# Designing a nanobody against AlkB

The target is alpha-ketoglutarate-dependent dioxygenase AlkB from Bacteroidota.

Target sequence: MPERRNILPKDGEVYYLPDFFSKQESEKLFAVLLNEIEWQQDEVMMFGKRIVTQRRMAWYGDENKPYRYSGILRTPKPWTRTLLEIQHLVNSTFQTSLNACLMNLYRNGEEGMGWHSDDEPELGKQPIIVSLSLGAERAFDFKHKDSGDKQRIYLETGSLLLMKGATQKHWKHALPKSKKVLDPRINLTFREIQNG

Starting nanobody, numbered sequentially along the chain: QVQLQESGGGLVQAGGSLRLSCAASEHLDGIDFIGWFRQAPGKEREFVAAINFLLESTYYADSVKGRFTISRDNAKRTQYLQMSSLKPEDTAVYYCAAERFLYRRGSVTPIYYWGQGTQVTVSS

The two are predicted to dock like this:
Amino acid sequence: MPERRNILPKDGEVYYLPDFFSKQESEKLFAVLLNEIEWQQDEVMMFGKRIVTQRRMAWYGDENKPYRYSGILRTPKPWTRTLLEIQHLVNSTFQTSLNACLMNLYRNGEEGMGWHSDDEPELGKQPIIVSLSLGAERAFDFKHKDSGDKQRIYLETGSLLLMKGATQKHWKHALPKSKKVLDPRINLTFREIQNG
Amino acid sequence: QVQLQESGGGLVQAGGSLRLSCAASEHLDGIDFIGWFRQAPGKEREFVAAINFLLESTYYADSVKGRFTISRDNAKRTQYLQMSSLKPEDTAVYYCAAERFLYRRGSVTPIYYWGQGTQVTVSS
Repeated sequence: MPERRNILPKDGEVYYLPDFFSKQESEKLFAVLLNEIEWQQDEVMMFGKRIVTQRRMAWYGDENKPYRYSGILRTPKPWTRTLLEIQHLVNSTFQTSLNACLMNLYRNGEEGMGWHSDDEPELGKQPIIVSLSLGAERAFDFKHKDSGDKQRIYLETGSLLLMKGATQKHWKHALPKSKKVLDPRINLTFREIQNG
Repeated sequence: QVQLQESGGGLVQAGGSLRLSCAASEHLDGIDFIGWFRQAPGKEREFVAAINFLLESTYYADSVKGRFTISRDNAKRTQYLQMSSLKPEDTAVYYCAAERFLYRRGSVTPIYYWGQGTQVTVSS
């Protein structure tokens, strides 16, 4: 395994771990999760109107760990056996207490995420976030809020991205759209929801 | 406090084009949607177009699909409504709007920001 290296030059800590799961394990996990997860069409509130989008997502986690996204409060589904095993492995690897997982299914490269930070109040001041990527490789960008410094990485299948420290305070990140990526990607973003 | 300022309105002949701009007085941290509404004399304010900041998806009223395009300039804190193939029924005051959400335990409250409006008049 290559040494862990902070990919941010300042004001945060981001580490990329390729091959956390082997290619073969990743293909199996992708197939299992695609079938097992109760994927829902994403919903957003747009000036008082509820809009159903084509994006698929799911929220899993411990009891009473609600997720707030685009004006909608969502209740987590109970962990599946597969998700709990992944969560346990991630928590033991990083010595963390991640208790919720936001899942996104990107059908192809025309689906993405614009610039944002994972800075919801329920995550606390310096959240630790672990993102597992399965399926198609995608570019992932960081941009510093003040200096405009940019970093790009490519999220390979079976990889983990660890974000911690002041990262969400000082950096935004994005999953840029690409017409060249034709295959789907599943993302599992583990986080610790604070009880207040 | 966030303030929105529209510009680019005016008089145009049917079939013509205009580009409306909406500038924000400060960075729009936490904004979920920015969009455009319009109000013709004697009618209620109606939705025209919006863009979701996170998903970068766009939404249009049926009456303007294919003719209007909403976009953002990431560097200038400015959003645009490009209007083409204008018709007399597009005559209205156009308002820039933004929406964010205040999250509290067990609840979500929308917060809206509105510009002052800019007149668009389409003559035959």

All structures and binding effects here are predicted by computer, not measured in a laboratory.

## CDR1 and the target's V44–F47 stretch

The binder's F33, in CDR1, rests against the target's V44, M45, M46 and F47. Is it true that F33N binds less tightly than the starting design?

No, it is predicted to bind more tightly, and it becomes the current lead. N33 still touches the target's M46 and F47 and adds a hydrogen bond to the M45 backbone. The binder's A50, N52 and L55 also gain contacts along this stretch, although its own F47 loses touch with the target's M46. A smaller side chain may let the surfaces settle together.

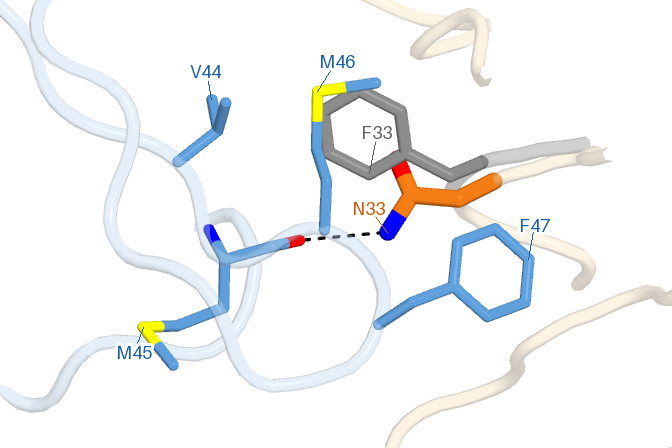
F33N beside the target's V44, M45, M46 and F47, with the old side chain gray, the new one orange and target residues blue. These views use one predicted model apiece and draw its polar contacts as dashes; a bond that most other predictions lack is treated as absent in the text.

## CDR3 and its surroundings

The binder's P110, in CDR3, has no lasting contact with the target. What effect does P110A have on binding?

None, by prediction. Alanine makes no lasting contact either, and the loop seems not to need proline's rigidity. The current lead stays.

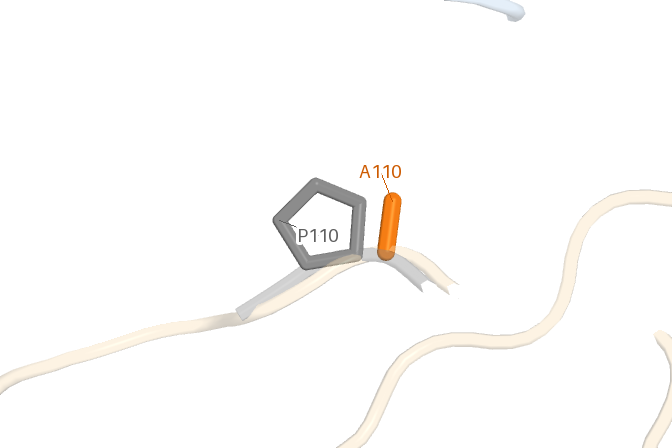
P110A, with no target residue near enough to draw.

The binder's S107, also in CDR3, only grazes the target's L73. Might S107D make a weaker binder?

Not weaker, just equivalent in the model, so the change is set aside. Aspartate grazes L73 too, and its charge finds no partner.

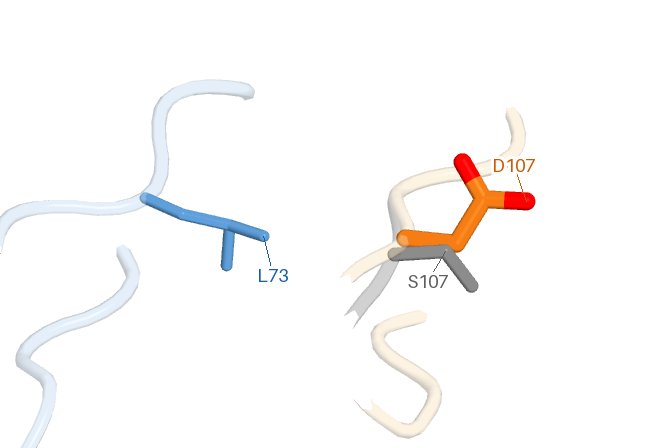
S107D near the target's L73.

Next door, the binder's V108 lies against the target's G71 and L73. Does V108T leave binding intact?

Yes, and predicted binding improves, so this mutant takes the lead. T108 only brushes the target's R68 and G71. Elsewhere, the binder's N52, L55 and Y103 gain contacts with the target's V44, D42 and P121, respectively. Threonine is valine's size but polar, which may suit a partly exposed spot, though its own contacts do not explain the gain.

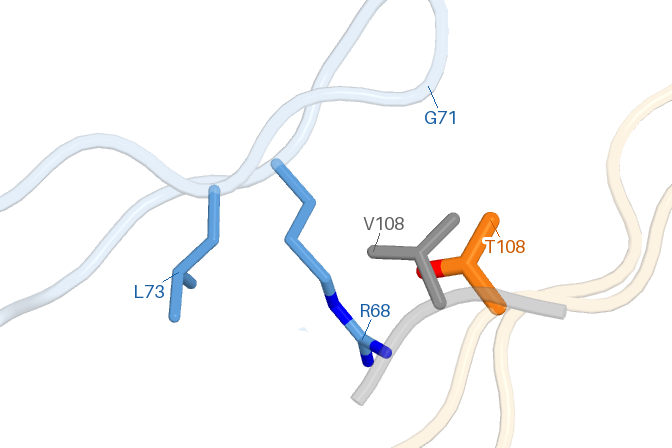
V108T with the target's R68, G71 and L73.

The binder's L102, in CDR3, makes no persistent target contact. What impact does L102D have on binding strength?

Predicted strength decreases, and the change is dropped. D102 makes no persistent contact either, but the backbones of the binder's R104 and S107 lose their hydrogen bonds to the target's R68. Leucine may support the loop's shape in a way that a short, charged side chain cannot.

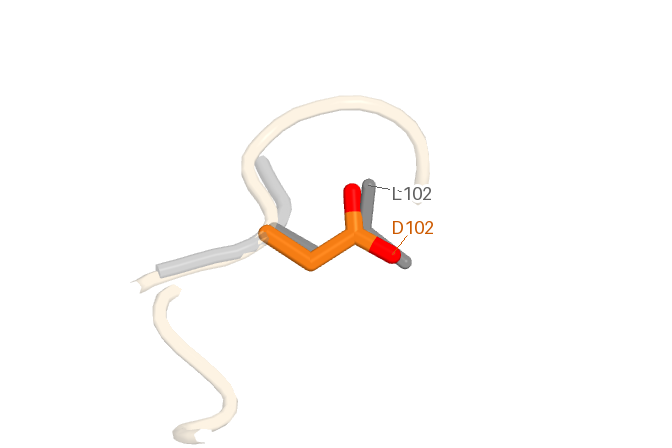
L102D, with no target residue within drawing range.

## CDR2 and the R68 contact

In CDR2, the binder's L55 nestles among the target's D42, V44, T53 and M113. How does L55N change binding?

It erodes predicted binding, so leucine stays. N55 only skims the target's D42, V44, T53 and R55, and no longer reaches M113. The binder's A50, Y103 and S107 lose contacts as well. A polar amide is probably a poor substitute for leucine against valine and methionine.

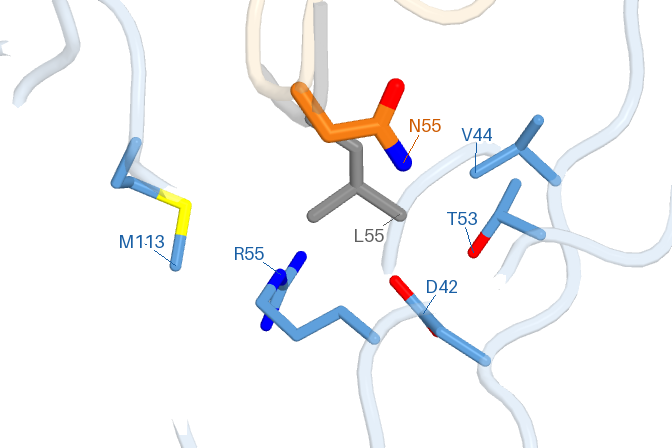
L55N among the target's D42, V44, T53, R55 and M113.

The binder's R104, in CDR3, hydrogen-bonds through its backbone to the target's R68. True or false: does R104S bind less tightly than the current lead?

False; computed binding is roughly equal, and the lead is unchanged. S104 keeps only a glancing contact with R68. Neither the arginine side chain nor this one hydrogen bond appears essential.

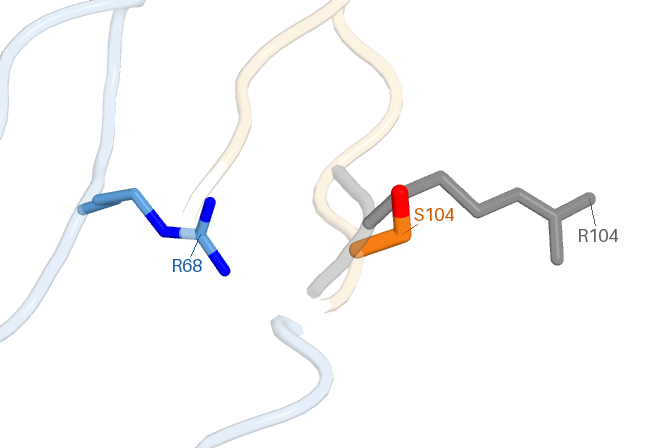
R104S next to the target's R68.

The binder's F53, in CDR2, has just a fleeting contact with the target's G114. What verdict describes the consequence of F53L?

Improvement, the model predicts, and this mutant becomes the current lead. L53 is just as loosely in touch with G114, and the binder's A50 loses its contact with the target's M46. The contacts do not account for the gain. Perhaps a smaller hydrophobic residue fits the loop better.

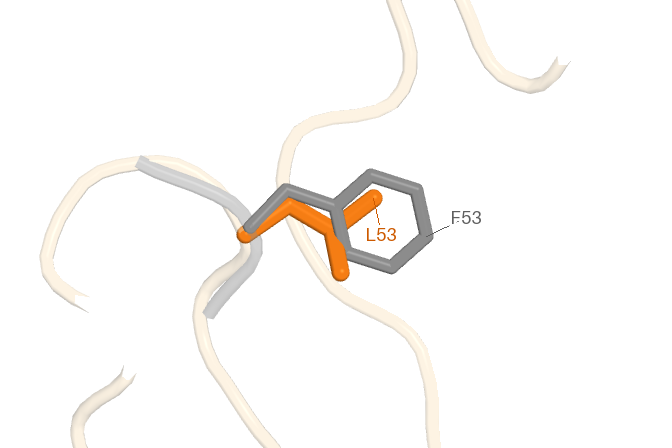
F53L, with no target residue close enough to show.

Further along CDR2, the binder's S57 sits against the target's T53. Would S57A weaken the binder?

No, the two are predicted to be equivalent, and serine is retained. A57 keeps the T53 contact, although the binder's E56 no longer rests against the target's K177. The serine hydroxyl seems dispensable.

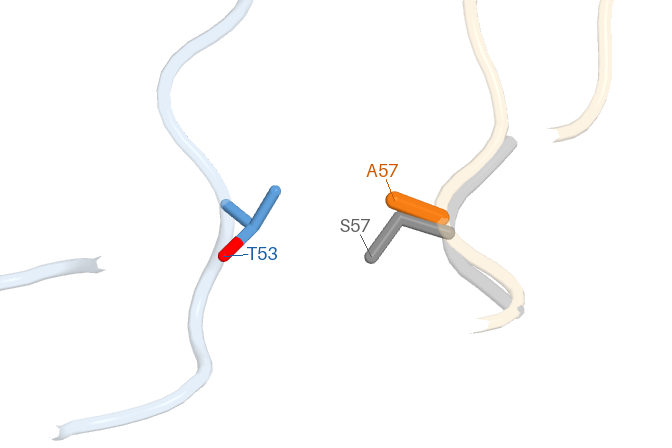
S57A against the target's T53.

## Around the target's F47 and G71

The binder's N33 hydrogen-bonds to the target's M45 backbone and touches M46 and F47. Is binding preserved with N33A?

Yes, predicted binding is essentially untouched, and N33 stays. Alanine loses the hydrogen bond but keeps both other contacts, while the binder's A50 and E99 now reach the target's M46. The earlier gain from F33N therefore probably owes more to removing bulk than to adding a hydrogen bond.

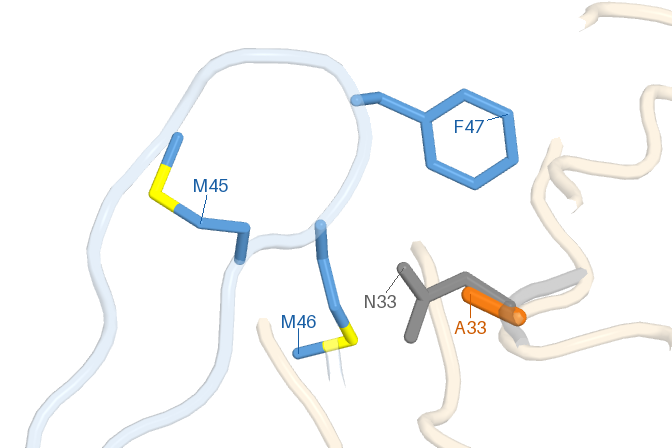
N33A beside the target's M45, M46 and F47.

In CDR3, the binder's Y103 leans on the target's R68 and hydrogen-bonds to the backbone of S70 and G71. How does Y103R affect binding strength?

Computed strength is about the same, so the current lead stands. R103 trades those interactions for contact with the target's P121. The binder's F101 also loses the target's S70 and G71, and R104 loses its bond to R68. The new contact hardly explains why so much can go without cost, but this edge seems forgiving.

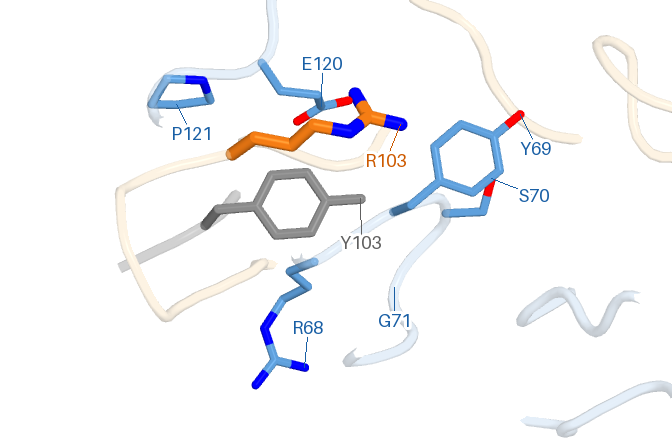
Y103R with the target's R68, Y69, S70, G71, E120 and P121.

The binder's E99, in CDR3, lies against the target's F47 and hydrogen-bonds to its backbone. Briefly, what does E99M do to binding?

It erodes predicted binding severely and is rejected. M99 still touches F47 but cannot replace the hydrogen bond. The binder's E56 exchanges its salt bridge with the target's K177 for a backbone hydrogen bond, and a few other contacts shift. Glutamate probably anchors the F47 loop by accepting a bond from a backbone NH, which methionine would leave without a good partner.

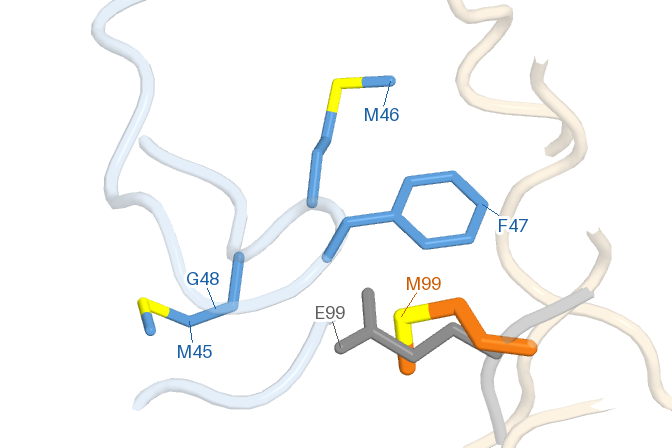
E99M beside the target's M45, M46, F47 and G48.

## Near the target's T53 and R68

In the current lead, the binder's S57 still contacts the target's T53. Is it true that S57G binds less tightly?

True, it is predicted to bind less tightly, and it is not kept. G57 loses T53 and only brushes the target's M46. The binder's L55 and E56 also lose packing against the target's M113 and K177, respectively. Since alanine is tolerated, the position probably needs at least a methyl-sized side chain, both to meet T53 and to restrain CDR2.

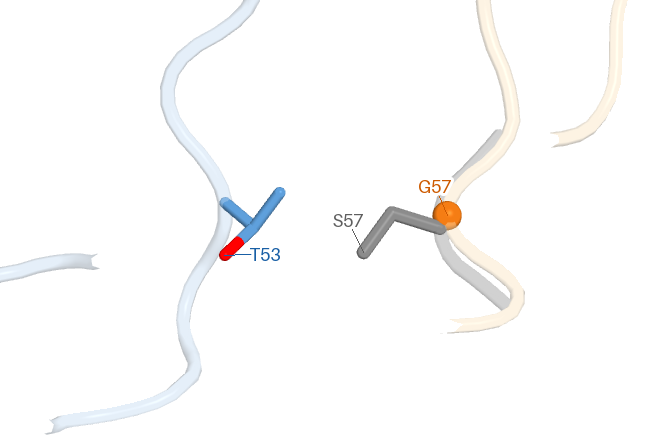
S57G near the target's T53.

The binder's P110 still has no lasting target contact now that the lead carries V108T+F53L. What is the effect of P110A in this setting?

None is predicted, and proline remains. A110 again makes no lasting contact, so the position looks permissive in both backgrounds.

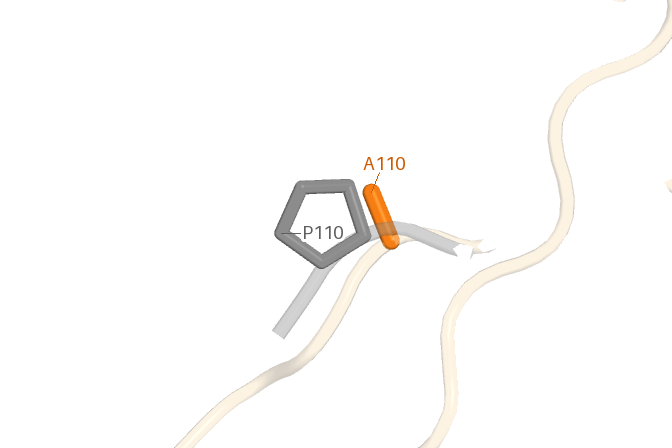
P110A, with no target residue nearby to draw.

The binder's S107 now hydrogen-bonds through its backbone to the target's R68. Could S107Y make a weaker binder?

Not weaker, only equivalent by prediction, so the lead holds. Y107 keeps the bond, and the binder's A50 regains the target's M46. A bond made by the backbone can survive a very different side chain.

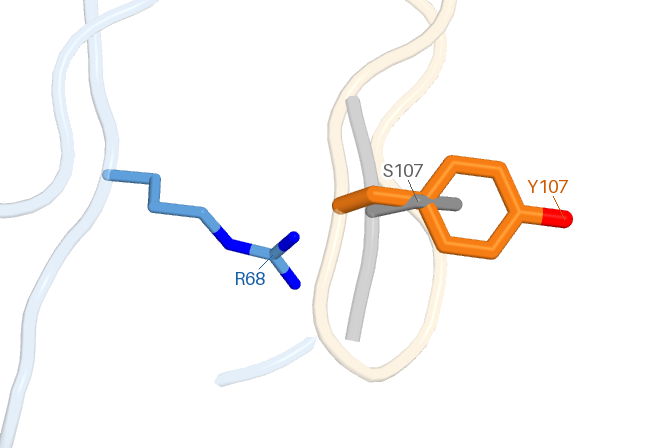
S107Y next to the target's R68.

## The whole interface

The best design carries F33N+V108T+F53L and is predicted to bind far better than the start, with a confidently modelled interface.

Final sequence: QVQLQESGGGLVQAGGSLRLSCAASEHLDGIDNIGWFRQAPGKEREFVAAINLLLESTYYADSVKGRFTISRDNAKRTQYLQMSSLKPEDTAVYYCAAERFLYRRGSTTPIYYWGQGTQVTVSS

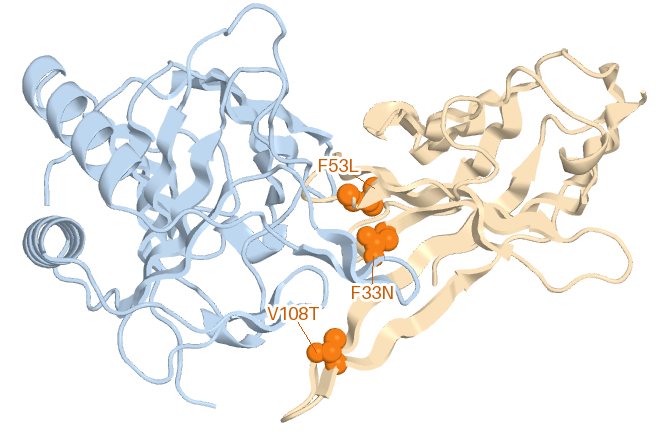
The final complex, with the target pale blue, the binder pale orange and side chains that differ from the start as orange spheres.

The predictions favor a binder that encloses the target's V44–F47 stretch. The target's F47 is surrounded by the binder's N33, F37, A50, A97, E99 and Y112. Position 99 appears to need a hydrogen-bond acceptor such as glutamate, while position 33 does better with asparagine or alanine than with phenylalanine.

In CDR2, the models favor hydrophobic leucine at 55, against the target's V44 and M113, and a small side chain at 57, against T53. The binder's L54 meets the target's Y69, M113 and H116 and pairs its backbone with G114. Salt bridges join the binder's D29 and E56 to the target's K172 and K177, respectively. L54, D29 and E56 are never varied, so their importance is untested.

Away from the close contacts, the predictions prefer leucine to phenylalanine at the binder's position 53 and threonine to valine at 108. Positions 103, 104, 107 and 110 tolerate the changes tried. The predictions argue against methionine at 99 above all, and also against asparagine at 55, glycine at 57 and aspartate at 102, where leucine seems to matter even without a lasting target contact.